# Stepwise editing of a minibinder against molybdopterin synthase

The target is the catalytic subunit of a bacterial molybdopterin synthase.

Target sequence: MEEIYVQITTDEISLEDAIMRVKSPNHGAIDLFIGVVRNNHDGREVSRITYDAHEKLAKRSLADICRKAMGFWPNTRYAVLHYKGELPVGGTSIVIAASSPHRAESFESCRYVIEEIKLRAPIWKKEHYLEGKSEWLPGHSLRYDAGYATELCCGKCCGEKHG

Starting binder sequence: MDFKELPQDPEYLKLYVDFMYEKVKAGQRGSNLALFRNIILSVLYNRRETLENLSRRNKERLIEVVEFYRDIFSEEDYEKIISILRQ

Modelled complex:
């Protein structure tokens, strides 16, 4: 589908490539999201991140997310490029370009795509910390709603206070 | 998250099981375990035949994955998943 370009790459991501993929004569707006490796996570100092993905699986998921976005904003184009491999602090992990006739749709769709990628894309992330605790995320934290990923609380634990 | 919007088809599940099996063999836990759980639950509750019709090999691999990440499943969901996979 010409309107959707998705890539999993081991090479440095080109912002210009992403922009060129979404240009259209009748689109007056392009918005970019650029994900960059930060030097900390949950109070721990990060030295680098390793991203891993099954290329076919991840590209399928990224494309599906963009197709859903086109359902909400029909006249849009997307480029999603995600890095696979090890990145230092400051490295670019993902670039999303979204274009539309007017600016509102490009902002809205770009935001939608990144949020859905965080929820639905099977891209594995391993953070490497300067202080060498190898403890993974506690199983307990994966059982609770961590924002937009999942709900773990059972009705019994919550005490049925829903009103 | 709406579980019905997650992929439920056999090809997607087969690829994801193989991917997660590689992570299990490497002894890794990561930031995407919630997604894995939600995809399995989406299939369990909305398209159970996708689990039922996995090959013997993929069922065996998925059992190993579910056992390794046992703690991300409720007891009820775990029992339902394992019961199907051992059929």
């Amino acid at each position: 589908m010409e309107e959707i370009y998705v890539q999993i790459t081991t090479d440095e991501i080109s912002l210009e490539d992403a922009i060129m993929r979404v240009k259209s004569p009748n689109h007056g707006a392009i918005d970019l999201f650029i994900g960059v490796v930060r030097n900390n996570h949950d109070g721990r100092e990060v030295s680098r991140i390793t991203y891993d993905a099954h290329e076919k699986l991840a590209k399928r998921s990224l494309a599906d997310i963009c197709r859903k976005a086109m359902g909400f904003w029909p006249n849009t184009r997307y480029a999603v490029l995600h890095y696979k491999g090890e990145l230092p602090v400051g490295g670019t992990s993902i670039v999303i370009a979204a274009s539309s006739p007017h600016r509102a749709e490009s902002f809205e769709s770009c935001r939608y795509v990144i949020e859905e990628i965080k929820l639905r894309a099977p891209i594995w992330k391993k953070e490497h910390y300067l202080e060498g605790k190898s403890e993974w995320l506690p199983g307990h934290s994966l059982r609770y709603d961590a924002g937009y990923a999942t709900e773990l609380c059972c009705g019994k634990c919550c005490g049925e206070k829903h009103g | 998250m709406d579980f019905k919007e997650l992929p439920q088809d056999p090809e997607y599940l087969k690829l994801y099981v193989d991917f997660m099996y590689e992570k299990v063999k490497a002894g890794q836990r990561g930031s995407n375990l919630a997604l894995f759980r939600n995809i399995i639950l989406s299939v369990l509750y909305n398209r159970r035949e996708t689990l039922e019709n996995l090959s013997r090999r993929n069922k065996e691999r998925l059992i190993e994955v579910v056992e390794f990440y046992r703690d991300i499943f409720s007891e009820e969901d775990y029992e339902k998943i394992i019961s199907i996979l051992r059929q």

All structures and outcomes described here are computational predictions, and none has been checked by experiment.

## 1. V17I

The first design makes the edit V17I in binder helix 1, where the valine has no lasting contact with the target. It comes out far ahead in the prediction and becomes the incumbent, the design on which further edits are made. I17 has no lasting contact either, but the binder shifts, and its N32 loses a hydrogen bond to the backbone of target I123. The contacts do not explain the gain, although isoleucine may improve packing within the binder.

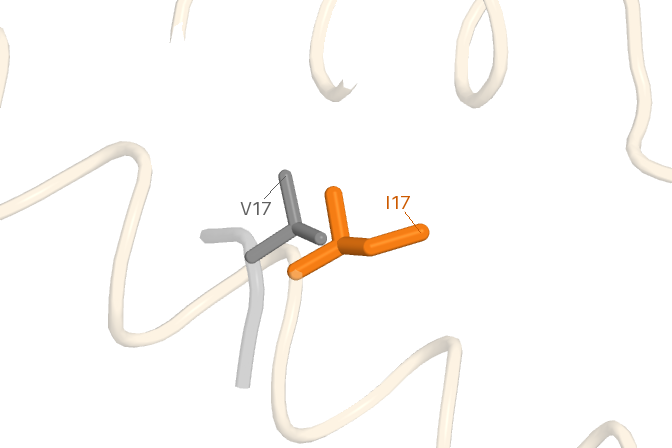
V17I, with the old side chain in gray and the new one in orange; target residues, blue in other close-ups, are too distant to be drawn. Here and below, any dashes link polar atoms that lie close in one sampled model; the text follows the consensus of the predictions, so the two can differ.

## 2. Q28E

Q28E puts a negative charge on a binder loop residue that only grazes target W124. The edit is predicted to weaken binding and is dropped. E28 hydrogen-bonds to and rests against target W136, while binder S31 gains a backbone hydrogen bond with target L137. These additions may not repay the cost of bringing a carboxylate near the target's acidic D52.

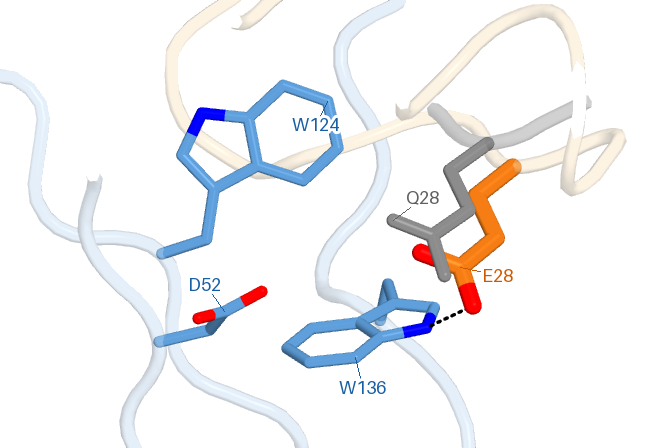
Q28E with target residues D52, W124 and W136.

## 3. N32G

Binder N32, also in a loop, hydrogen-bonds to the backbone of target A121, and N32G removes its side chain. The result is a large predicted loss, so the incumbent stands. The glycine merely brushes target W124, the pose changes, and binder E5 loses its salt bridge to target K68. In this background, the missing hydrogen bond and a looser loop may both contribute.

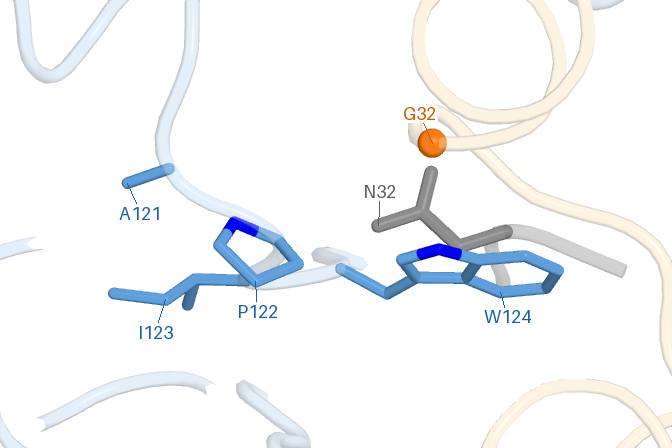
N32G beside the target segment from A121 to W124.

## 4. D9W

D9W replaces the binder loop aspartate that forms a salt bridge with target R60. This design falls far behind in the prediction and is set aside. It cannot be placed reliably on the target, so its contacts are unknown. A bulky, neutral indole is probably a poor substitute for a small anion beside the arginine.

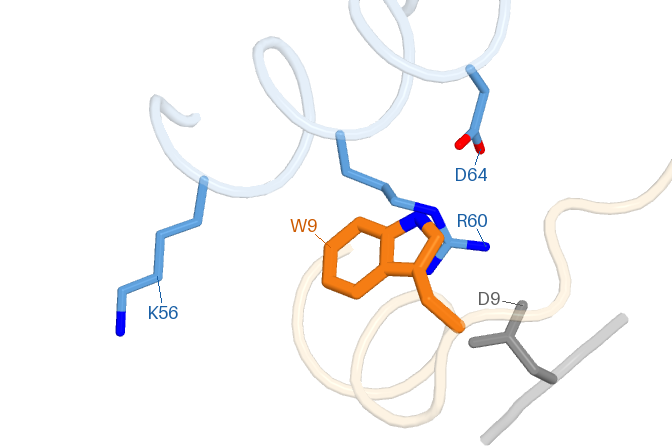
D9W, with the variant laid onto the earlier design's pose beside target K56, R60 and D64.

## 5. K23G

In binder helix 1, K23 pairs with target D52 and lies against target W124. The edit K23G is predicted to weaken binding greatly, and the lysine stays. Glycine forms no salt bridge and scarcely reaches W124. The binder moves, gaining some packing elsewhere but losing hydrogen bonds to the backbone of target A121 and K125. Lysine seems to suit this site by offering both a charged tip and an aliphatic stem, and glycine may also destabilize the helix.

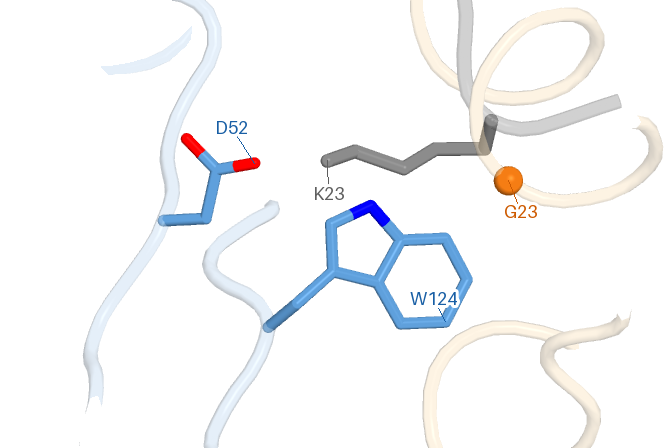
K23G with target residues D52 and W124.

## 6. S31Y

S31Y introduces an aromatic ring where a binder loop serine hydrogen-bonds to the backbone of target K125. A large predicted loss follows, leaving the incumbent unchanged. Y31 hydrogen-bonds to target D52 and leans on target W124, but in the altered pose binder M20 and K23 no longer pack against that tryptophan. The ring apparently makes its contacts at the expense of more useful ones.

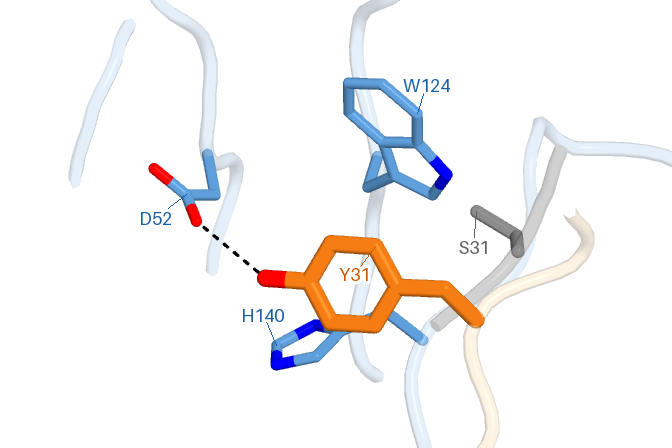
S31Y, with the old binder laid onto the new pose beside target D52, W124 and H140.

## 7. F19H

F19 of binder helix 1 nestles among target A53, H54, L57 and W124. With F19H, the design comes out far behind in the prediction and is discarded. No dependable pose emerges. The smaller, more polar imidazole is probably ill suited to this largely nonpolar patch.

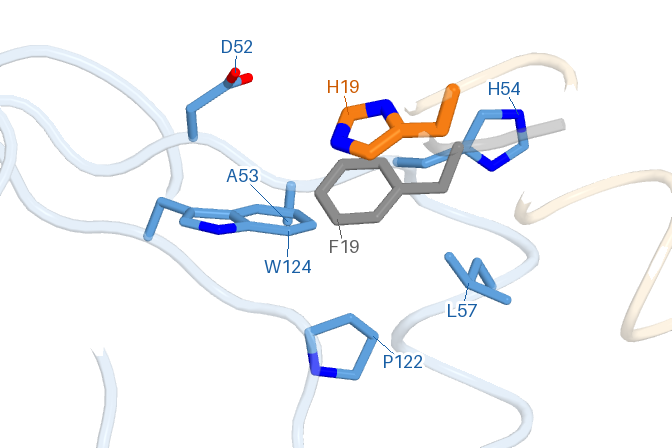
F19H among target D52, A53, H54, L57, P122 and W124.

## 8. D18E

D18E lengthens an acidic side chain in binder helix 1 that only just reaches target H54. The edit is predicted to strengthen binding, making V17I/D18E the incumbent. E18 now hydrogen-bonds to H54 in an adjusted pose. Since the charge is unchanged, the likely advantage is the reach of the extra methylene group.

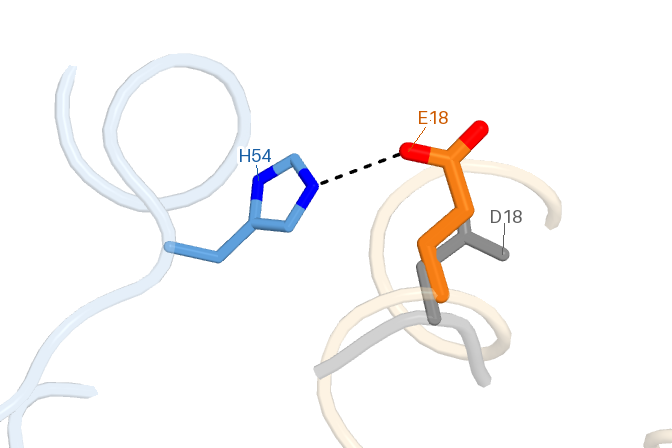
D18E with target residue H54.

## 9. F19Y/D77L

F19Y/D77L adds a hydroxyl to the binder ring seated against target A53, H54, L57 and W124, and replaces a helix 5 aspartate with no persistent target contact. The pair brings a large predicted loss and is not kept. Y19 hydrogen-bonds to target D52 but leaves A53, and L77 stays out of contact. Binder M20 parts from target W124, and binder S31 loses its bond to target K125. The hydroxyl may pull the ring out of position, though an effect of D77L cannot be excluded.

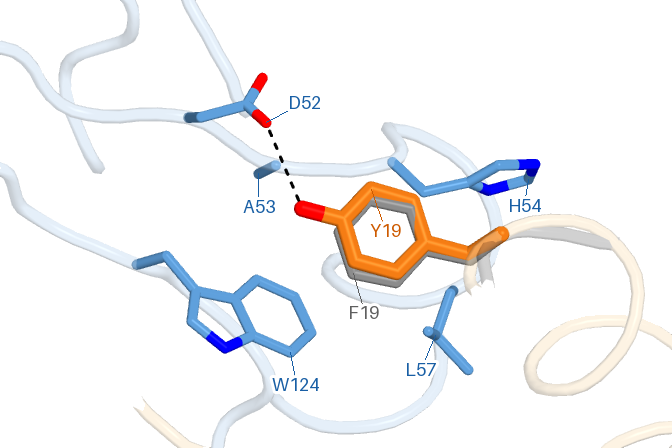
F19Y, with the old binder laid onto the new pose beside target D52, A53, H54, L57 and W124.

## 10. Q28E

Q28E recurs, now alongside E18, in a binder whose glutamine lightly touches target D52 and W124. The design comes out behind in the prediction, and Q28 remains. E28 forms a salt bridge with target K126 but also sits close to the like-charged D52. Repulsion may outweigh the new pairing, consistent with the earlier result at this position.

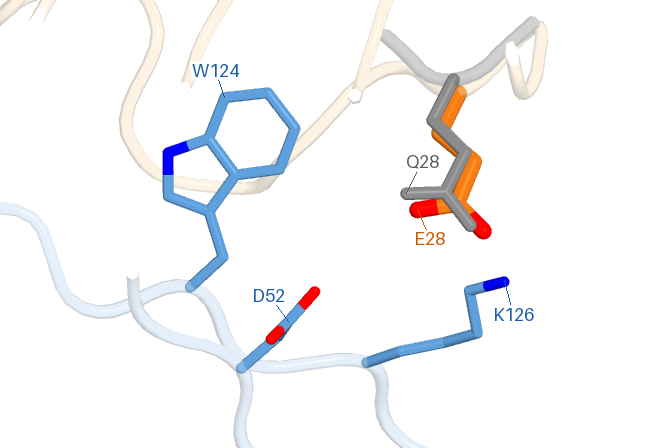
Q28E with target residues D52, W124 and K126.

## 11. M1Y

The binder's N-terminal methionine rests on target L119 and R120, and M1Y makes it aromatic. Predicted binding weakens sharply, so the edit is dropped. The variant has no trustworthy placement, which leaves the cause uncertain. A flexible methionine may adapt to this helical surface more readily than a rigid ring.

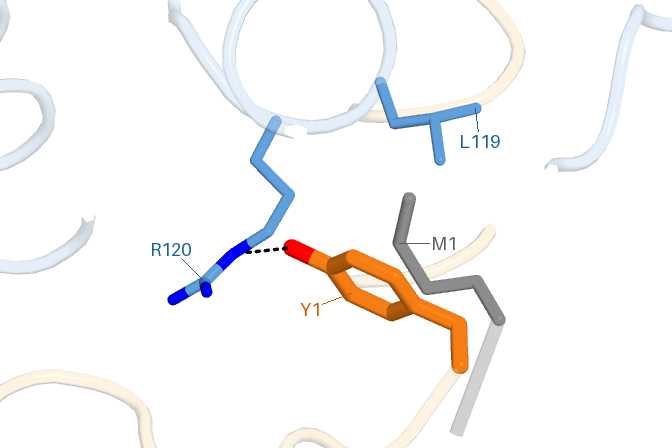
M1Y with target residues L119 and R120.

## 12. P7V/E18P

P7V/E18P changes a binder loop proline that skims target R60 and D64, together with the glutamate bonded to target H54. The prediction puts this design far behind the incumbent, which is retained. Neither new residue holds a target contact. Along helix 1, binder Y12 loses its hydrogen bond to target S61, while binder Y16 and F19 lose their packing against target P122 and L57, respectively. This pattern suggests that P18 distorts the helix, but the two edits are not tested separately.

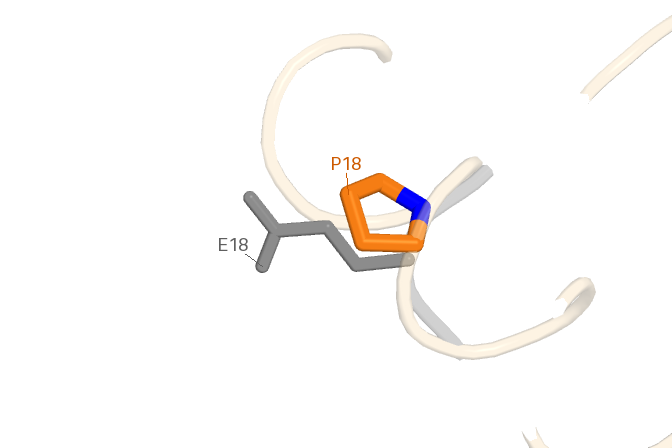
E18P, with the old binder laid onto the new pose and no target residue near enough to be drawn.

## 13. N32G/R57E

N32G/R57E removes the binder asparagine bonded to the backbone of target A121 and reverses the charge of a helix 4 residue with no stable target contact. This is a predicted gain, and both edits join the incumbent. G32 only grazes target W124 and E57 makes no stable contact, but the pose shifts and binder L33 settles against W124. Because N32G alone gives a large predicted loss in design 3, glycine is not generally favorable here. The difference could come from R57E, from the E18 now present, or from their combination.

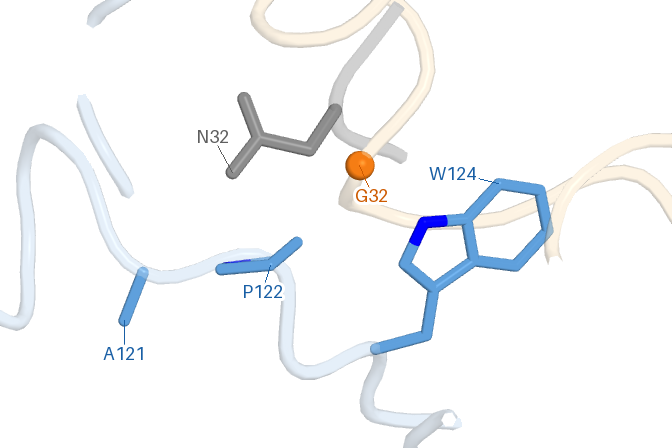
N32G with target residues A121, P122 and W124.

## 14. K25E

K25E reverses a charge in binder helix 1 at a position without sustained target contact. Predicted binding is essentially unchanged, and the incumbent is kept. Although the pose moves, E25 also finds no partner on the target, which probably explains the tolerance.

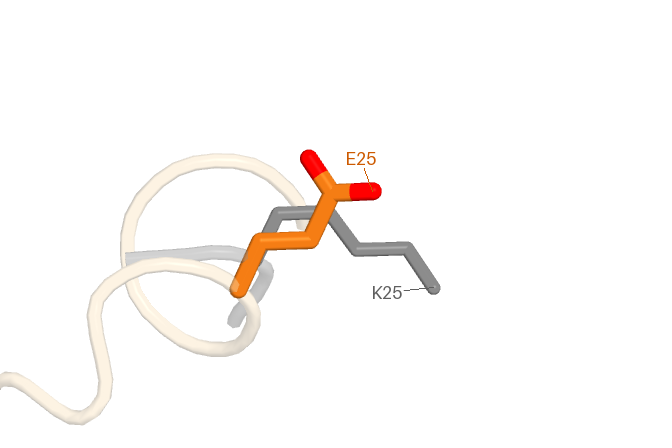
K25E, with no target residue close enough to be drawn.

## 15. L15K/L33E

L15K/L33E puts charges in place of two binder leucines: L15 in helix 1, which lies against target K56 and L57, and L33 in helix 2, which meets target W124. The design suffers a large predicted loss and is rejected. Its position on the target cannot be established with confidence. Both edits remove hydrophobic surface, and K15 may be repelled by target K56, but their separate effects are unknown.

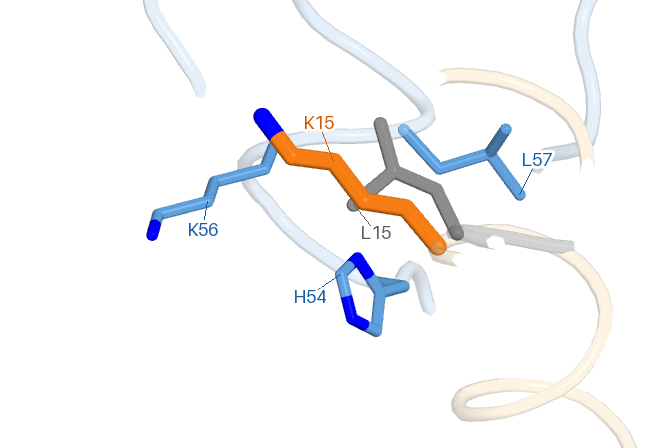
L15K, with the variant laid onto the earlier design's pose beside target H54, K56 and L57.

## The final design and what the target favors

The best design overall is design 13, which carries V17I/D18E/N32G/R57E. It comes out far ahead of the starting binder in the prediction, with a confidently modelled interface.

Final binder sequence: MDFKELPQDPEYLKLYIEFMYEKVKAGQRGSGLALFRNIILSVLYNRRETLENLSRENKERLIEVVEFYRDIFSEEDYEKIISILRQ

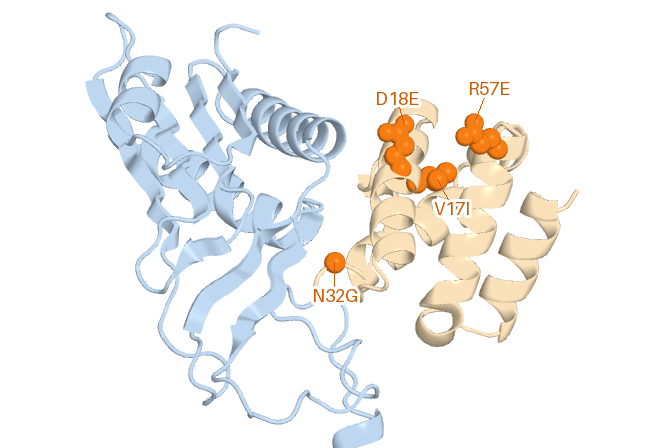
The final complex, with the target in pale blue, the binder in pale orange and the side chains that differ from the start as orange spheres.

The predictions favor a hydrophobic core laid across target L57, P122 and W124. Binder helix 1 supplies Y12, L15, Y16, F19 and M20, and helix 2 adds L33 and L35. Phenylalanine is the best of the rings tried at position 19, whereas the roles of Y12, Y16, M20 and L35 rest on modelled contacts alone.

Around this core, they favor polar side chains of matching charge and length: binder D9 for target R60, binder K23 for target D52, a glutamate at binder position 18 to reach target H54, and the small binder S31 for the backbone of target K125. Within the binder, they also prefer isoleucine to valine at 17 and methionine to tyrosine at 1, although neither is among the final interface contacts. G32 is supported only in the company of E18 and E57.

The predictions argue against bulky aromatics at binder positions 9 and 31, glycine at 23 and glutamate at 28. On the weaker evidence of paired edits, they also disfavor proline in the middle of helix 1 and charges in place of the interface leucines. A new hydrogen bond or salt bridge appears to be worth little when it displaces the packing around target W124 or brings like charges together.